The target, bacterial SsrA-binding protein: MIEEGTVIAKNKKAAYQYFLEDKWIAGIQLTGTEIKSIRNHKARITEAYCNFIKGELHVLNMYIEPYSHGGYANHEPTRVRKLLLTANELGKIKRKLRDVGNTCIPLTLFISKSGFAKLEIALATGKKLQDKREDLKKKEAKRQIDRSRSDRYE

The starting design, a 66-residue minibinder: QPKLDFKGMPPQAQSGLMFGAENTEDEKRFEKFLKQVAEVFGLSPEQSSDALEYWREVQKELRAAQ

The two are predicted to dock like this:
Amino acid sequence: MIEEGTVIAKNKKAAYQYFLEDKWIAGIQLTGTEIKSIRNHKARITEAYCNFIKGELHVLNMYIEPYSHGGYANHEPTRVRKLLLTANELGKIKRKLRDVGNTCIPLTLFISKSGFAKLEIALATGKKLQDKREDLKKKEAKRQIDRSRSDRYE
Amino acid sequence: QPKLDFKGMPPQAQSGLMFGAENTEDEKRFEKFLKQVAEVFGLSPEQSSDALEYWREVQKELRAAQ
């Protein structure tokens, strides 16, 4: 639960697109300009996903706006960022991600009570958007399902 | 249905590109993401081209369902 912190960004549409299973709170390895931008609510996580690179969990495609007047020391907006979890947590995630149909996605980026940026991540399984579209195409239920697909575009 | 033949592609890249195809509407943003995935996971130019075509197919299907 993220009751003690300040929410910076959420992926609200994830539950419409995926079955969400286990969730974890991960630390994020950030630069000084990145934390400043996050504190200004200048980050997006809706296109981000998590997977292992060389045995460590990372978040890819998480956008953090360059810090205003950050100069030449500013960060690349979507650079790959290491996530910090316990070995037990990493082991479980790694096992689940062996199946290509499973993915790990961020749900909430927040600043904890102690001032550190944290990322709530979830195992997302089972349902693929293309399978859902094929079913709806066959049944012509376009207006009823606009709820999950069109909400994605807002 | 878009073709999902990512033959020889690392699973971490494949799952990410499938996610990205469903969740990134802007072609330039997807191309930038694809470049990063290719660098991180070692995709060939052919695999990158296939991934971009997959994105186009998925997006075409999503728009057709609106």

The site spans the target's strand residues Tyr18, Tyr49, Asn51, Ile53 and Ile105 and the loops carrying Glu47, Asn61 and Val100. The binder meets it mainly with its first two helices. Each round edits the best binder so far, called the parent. All structures and binding effects are computed, not measured, and may be mistaken.

Binder Ser15, in helix 1, hydrogen-bonds to the target's Asn51. Is complex formation favoured or disfavoured by serine 15 to glutamine?

Favoured, the prediction says. Gln15 keeps that bond, adds hydrogen bonds to the target backbone at Leu97, Asp99 and Asn102, and rests against Val100. The longer amide probably reaches backbone groups that serine cannot. Binder Gln36 also gains a bond to the target's Asn61 backbone. The edit is carried forward.

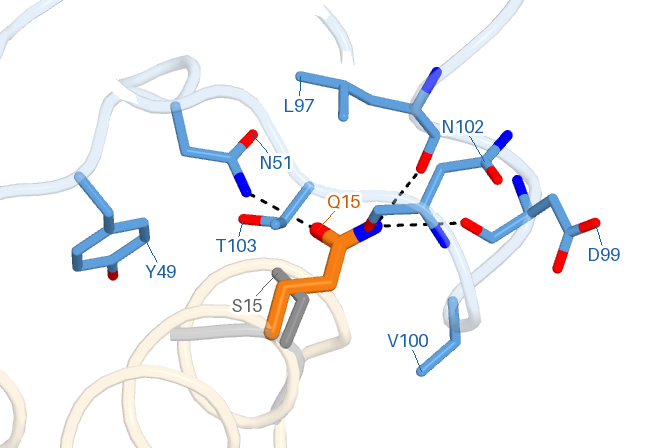
Serine 15 to glutamine, with the old side chain gray, the new one orange, and target residues including Asn51, Leu97, Asp99 and Asn102 blue. Only one of the repeated predictions is pictured each time, with dashes for its possible hydrogen bonds; only those that persist from model to model count as bonds in the text.

The parent's Gln15 now links the target's Asn51 to the backbone around Val100. Does glutamine 15 to arginine sacrifice predicted binding strength?

Yes, a great deal of predicted strength is lost. Arg15 bonds to the same partners but lies against target Leu97 and Thr103 instead of Val100, which binder Gln14 also leaves. A bulky, charged group may fit poorly where a neutral amide sat.

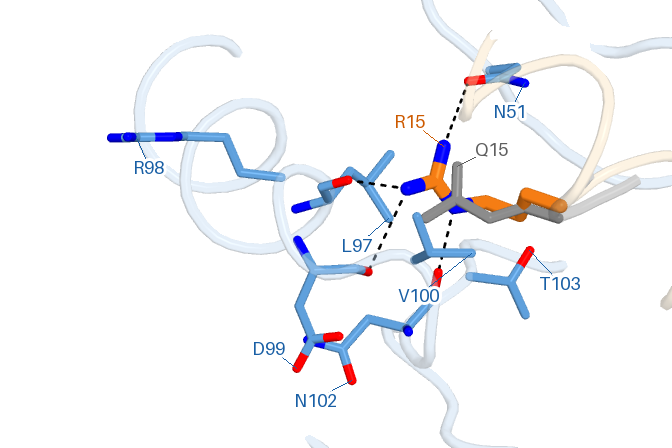
Glutamine 15 to arginine, beside target Asn51, Leu97, Val100 and Thr103.

Binder Gln12 touches target Asn51 and bonds through its backbone to Tyr49, while binder Phe19 nestles among target Tyr18, Glu47, Ala48, Tyr49 and Ile105. How is binding affected by glutamine 12 to valine with phenylalanine 19 to tryptophan?

Very negatively, as modelled. Val12 still meets Asn51 but loses the Tyr49 bond. Trp19 reaches target Thr103 and hydrogen-bonds to the backbone of Glu47 and Ala48. The larger ring may crowd its pocket, or valine may weaken helix 1; the effects cannot be separated.

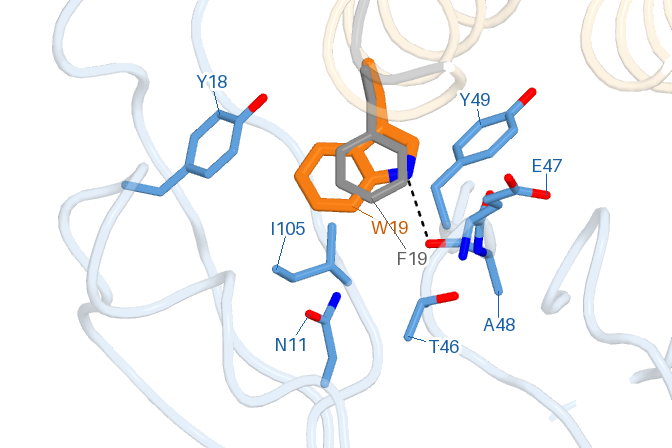
Phenylalanine 19 to tryptophan, among target Tyr18, Glu47, Ala48, Tyr49 and Ile105.

Binder Phe33, in helix 2, lies against target Tyr49 and Asn61, and Ala65, in helix 3, grazes target Arg133. Is the variant with phenylalanine 33 to tyrosine and alanine 65 to valine worth pursuing for binding?

No, it is predicted to bind far worse. Tyr33 keeps the same neighbours, Val65 has no lasting contact, and binder Gln36 loses its bond to Asn61. The added hydroxyl may be awkward to bury, though valine could share the blame.

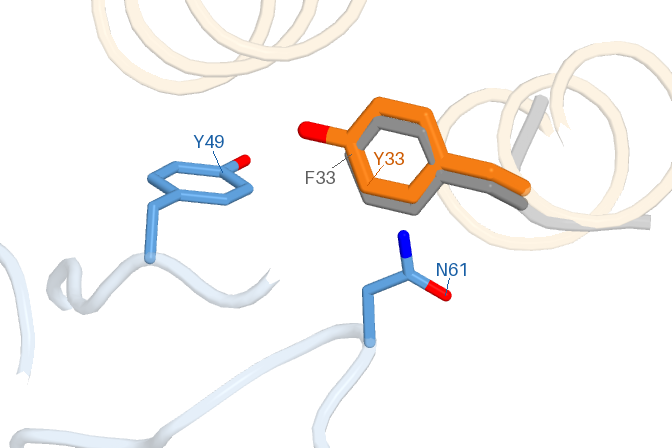
Phenylalanine 33 to tyrosine, beside target Tyr49 and Asn61.

The parent retains Phe33 against target Tyr49 and Asn61, while its Ala64 makes no consistent contact. Is the variant with phenylalanine 33 to leucine and alanine 64 to tyrosine expected to bind less well than the parent?

Yes, it is predicted to bind less well. Leu33 touches the same residues and Tyr64 finds no partner, but the binder shifts and its Gln12 loses the bond to Tyr49. Leucine possibly matches Tyr49 less well than a flat ring does, although that edit is not tested alone.

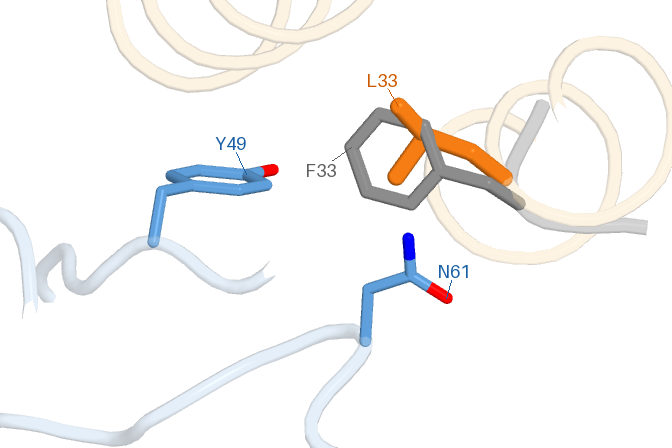
Phenylalanine 33 to leucine, beside target Tyr49 and Asn61.

Binder Val37, in helix 2, only brushes target Tyr49, as binder Ala65 does target Arg133. Do valine 37 to serine and alanine 65 to glycine favour or disfavour complex formation?

They are predicted to disfavour it. Ser37 stays at the fringe of Tyr49, and Gly65 has no regular partner. Binder Val40 and Phe41 gain target Leu60, but binder Gln12, Gln14 and Thr24 lose contacts. Both new residues suit helices less well, which may loosen the fold.

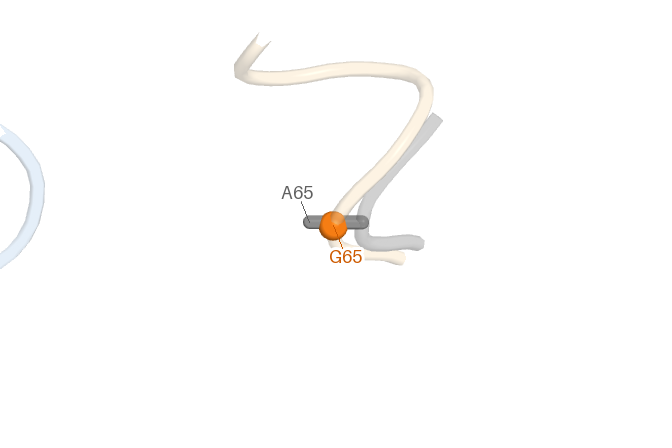
Alanine 65 to glycine, with the old binder overlaid on the new pose and no target residue near enough to draw.

Binder Phe19 fills the pocket between target Tyr18, Tyr49 and Ile105, and binder Glu22 hydrogen-bonds to Tyr18 and the target's Leu129 backbone. Does phenylalanine 19 to valine with glutamate 22 to aspartate sacrifice modelled binding strength?

Yes, computed strength falls sharply. Val19 touches target Tyr49, Thr103 and Ile105 but no longer Tyr18, Glu47 or Ala48. Asp22 loses the hydrogen bonds and leans on target Gln17. Both side chains seem too short for their former roles.

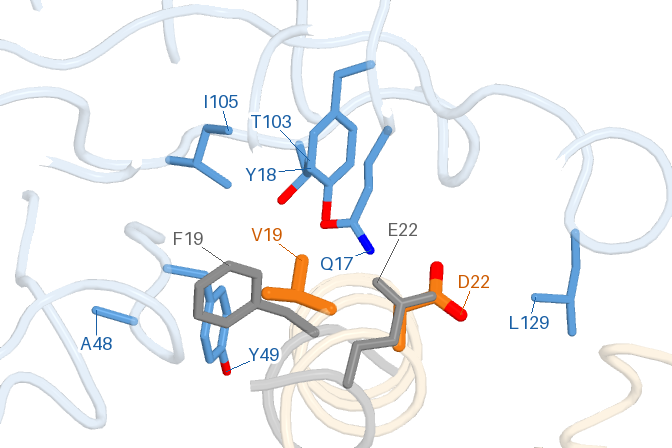
Phenylalanine 19 to valine and glutamate 22 to aspartate, with target Gln17, Tyr18, Tyr49, Ile105 and Leu129.

Binder Gln12 contacts target Tyr49 and Asn51, and Gly16, a helical turn along, skims Tyr49. How is binding affected by glutamine 12 to arginine with glycine 16 to alanine?

Negatively, in the prediction. Arg12 bonds to Asn51 and touches target Phe52, and Ala16 presses on Tyr49. However, the backbone bond to Tyr49 disappears, along with some packing against target Val100 and Glu47. Extra bulk at either position may disturb how helix 1 sits.

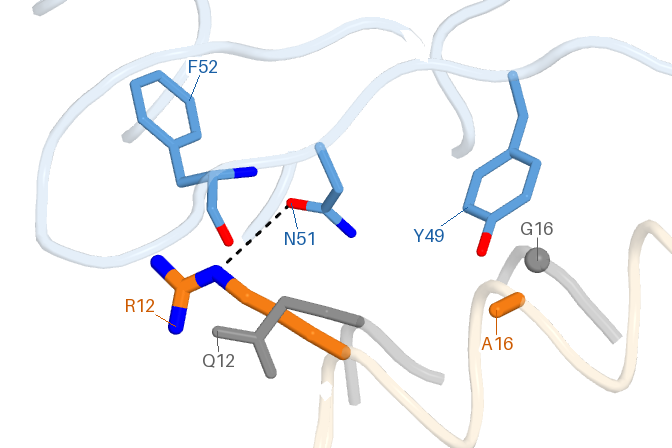
Glutamine 12 to arginine and glycine 16 to alanine, beside target Tyr49, Asn51 and Phe52.

Gln1, at the binder's tip, makes glancing contact with target Gln130. Is the glutamine 1 to asparagine variant worth pursuing?

Not for binding, which is predicted to be about the same. Asn1 has no stable contact, and a loose terminus probably had little to contribute. The parent stays.

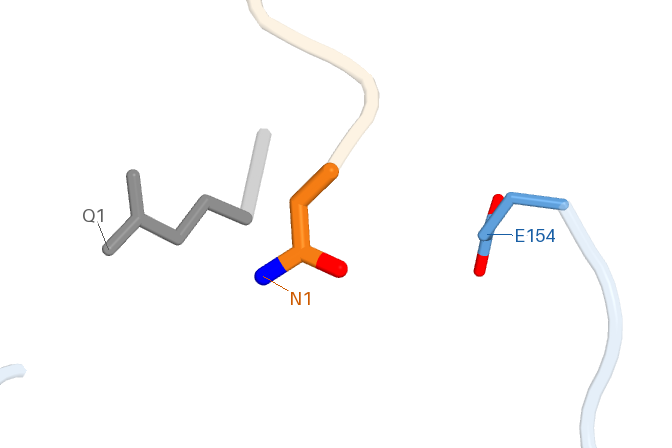
Glutamine 1 to asparagine, with target Glu154 and the old binder overlaid on the new pose.

Binder Glu22, late in helix 1, bonds to target Tyr18 and Leu129. Would the glutamate 22 to proline variant be expected to bind less well than the parent?

Yes, it is expected to bind far less well. Pro22 loses those bonds and merely grazes target Glu47. The binder moves, and its Phe19 trades target Glu47 and Ala48 for Gly101 and Thr103. Proline lacks a backbone amide hydrogen and probably distorts the helix.

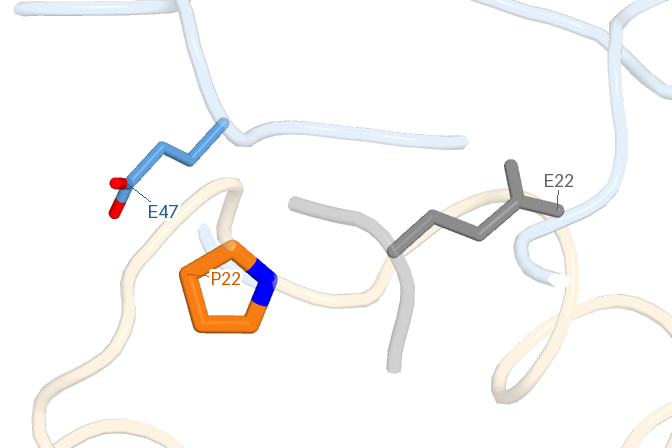
Glutamate 22 to proline, with target Glu47 and the old binder overlaid on the new pose.

The parent's Glu22 still holds target Tyr18 and Leu129, and its loop residue Thr24 rests on target Glu47. Is complex formation favoured or disfavoured by glutamate 22 to arginine with threonine 24 to valine?

Favoured, as computed. Arg22 bonds to the target's Gln17 backbone and lies along Leu129, while Val24 stays on Glu47. The binder shifts, losing its Gln12 bond to target Tyr49 but bringing its Val40 and Phe41 onto target Leu60. Arginine's reach or the added nonpolar packing may help, though neither edit can be credited alone. Both are carried forward.

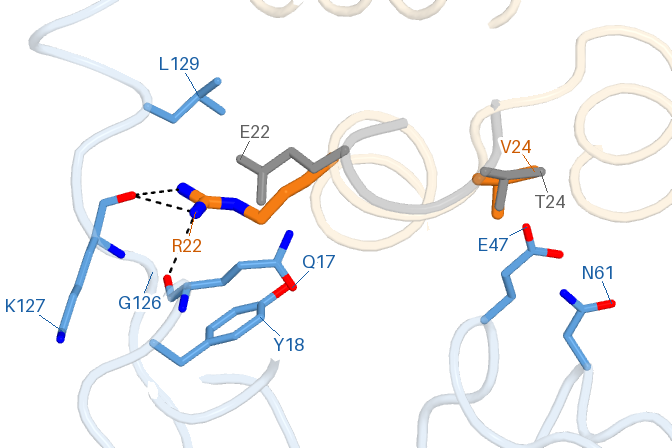
Glutamate 22 to arginine and threonine 24 to valine, with target Gln17, Tyr18, Glu47 and Leu129.

In the new parent, Met18 of helix 1 sits against target Val100. Does methionine 18 to arginine sacrifice computed binding strength?

Yes, the predicted loss is large. Arg18 finds no dependable contact, and the binder changes position. The likely cause is that a charged group cannot replace methionine against a nonpolar valine.

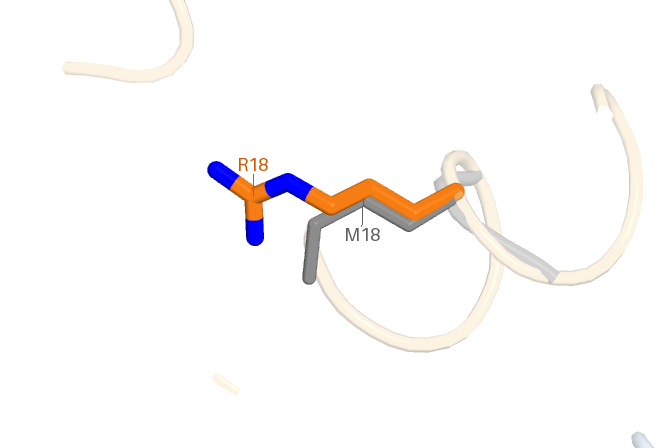
Methionine 18 to arginine, with the old binder overlaid on the new pose and no target residue near enough to draw.

Binder Glu31, in helix 2, has no regular partner on the target. How is binding affected by glutamate 31 to leucine?

It isn't, really, according to the prediction. Leu31 is equally unengaged, presumably because this position lies outside the interface. The edit is not kept.

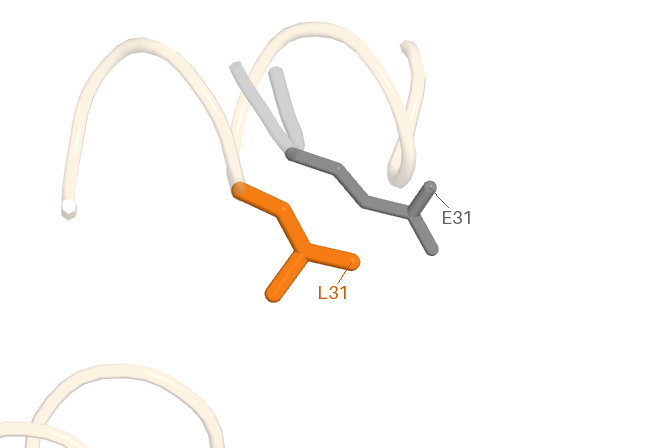
Glutamate 31 to leucine, with no target residue near enough to draw.

Binder Met18 touches target Val100, and binder Asn23 hydrogen-bonds to target Tyr18. Is methionine 18 to arginine with asparagine 23 to threonine worth pursuing for binding?

No, modelled binding is worse. Arg18 scarcely reaches Val100, Thr23 keeps the Tyr18 bond and meets target Glu47, and binder Phe41 leaves target Leu60. The loss is smaller than with Arg18 alone, so threonine may cushion it.

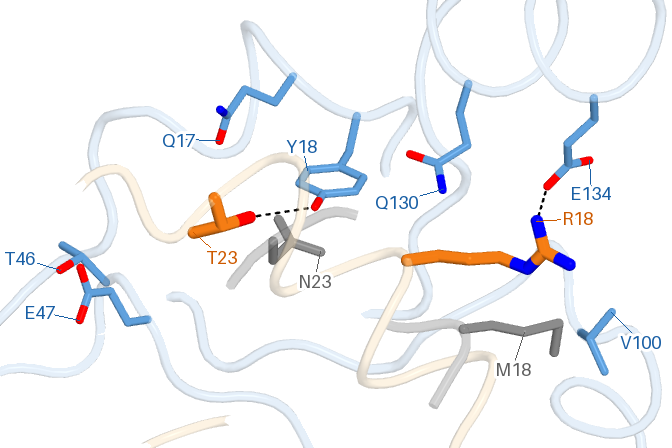
Methionine 18 to arginine and asparagine 23 to threonine, with target Tyr18, Glu47 and Val100.

Binder Pro11, in helix 1, lightly touches target Val100, and the binder's loop residue Glu25 brushes target Glu47. Is the variant with proline 11 to isoleucine and glutamate 25 to aspartate expected to bind less well than the parent?

No, comparable binding is predicted. Ile11 settles against target Arg98 and Val100, the binder shifts, and its Asn23 gains a bond to target Gln17. Asp25, however, puts a negative charge near Glu47, and repulsion may cancel the gains. The parent is retained.

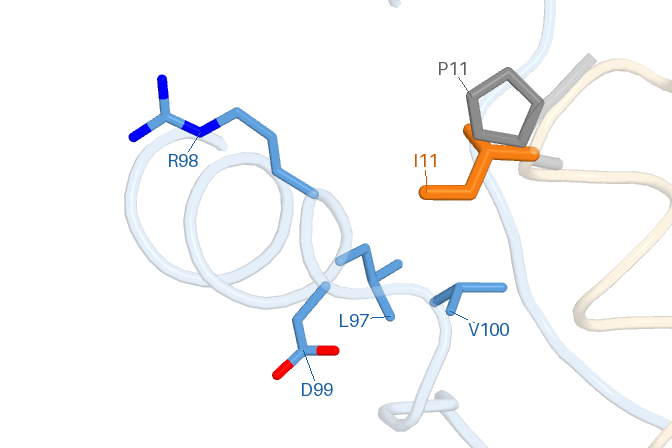
Proline 11 to isoleucine, beside target Leu97, Arg98, Asp99 and Val100.

Binder Asn23 bonds to target Tyr18, while Glu39, in helix 2, has no lasting contact. Do asparagine 23 to threonine and glutamate 39 to arginine favour or disfavour complex formation?

Neither; predicted formation is essentially unaffected. Thr23 here exchanges the Tyr18 bond for contact with target Glu47, and Arg39 remains unengaged. The exchange may be roughly even, and neither edit is kept.

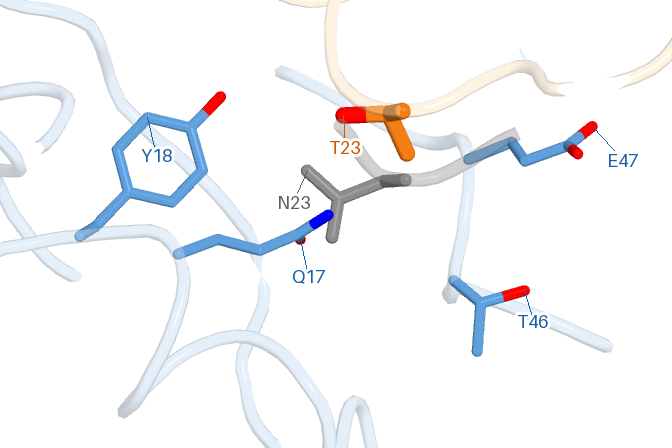
Asparagine 23 to threonine, beside target Gln17, Tyr18, Thr46 and Glu47.

The best design overall combines serine 15 to glutamine, glutamate 22 to arginine and threonine 24 to valine. It is predicted to bind better than the start, and its interface is modelled with confidence.

Its sequence: QPKLDFKGMPPQAQQGLMFGARNVEDEKRFEKFLKQVAEVFGLSPEQSSDALEYWREVQKELRAAQ

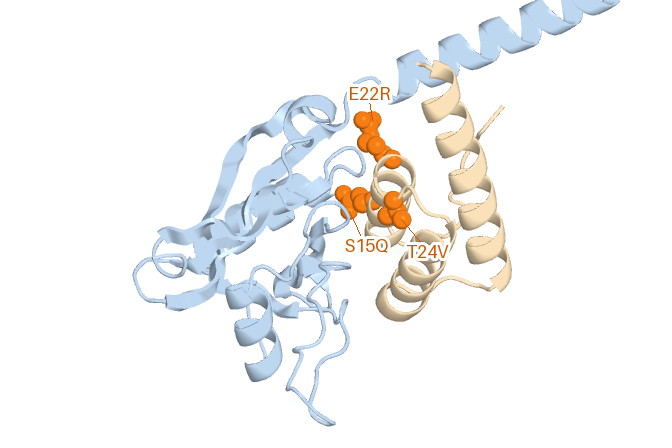
The final complex, with the target pale blue, the binder pale orange and the side chains that differ from the start as orange spheres.

Against this target, the predictions favour a first helix with glutamine at 15, whose neutral amide reaches target Asn51 and the backbone around Val100, and nonpolar methionine at 18 against Val100 itself. They appear to prefer phenylalanine at binder positions 19 and 33, both against target Tyr49, although every replacement there came with another edit. A long side chain seems to suit position 22, with arginine doing best when paired with valine at 24. In helix 2, the best design keeps Arg29 in a salt bridge with target Glu47, Gln36 bonded to the target backbone, and Val40 and Phe41 against target Ile53 and Leu60.

Edits at binder positions 1 and 31 make little predicted difference. The predictions argue against arginine at 15 or 18, proline at 22 and, less certainly, resizing Phe19 or Phe33, adding bulk at 12 and 16, or putting serine and glycine into the helices. New contacts alone do not ensure a predicted gain, so the existing fit around the target's Tyr49 and Val100 is worth protecting.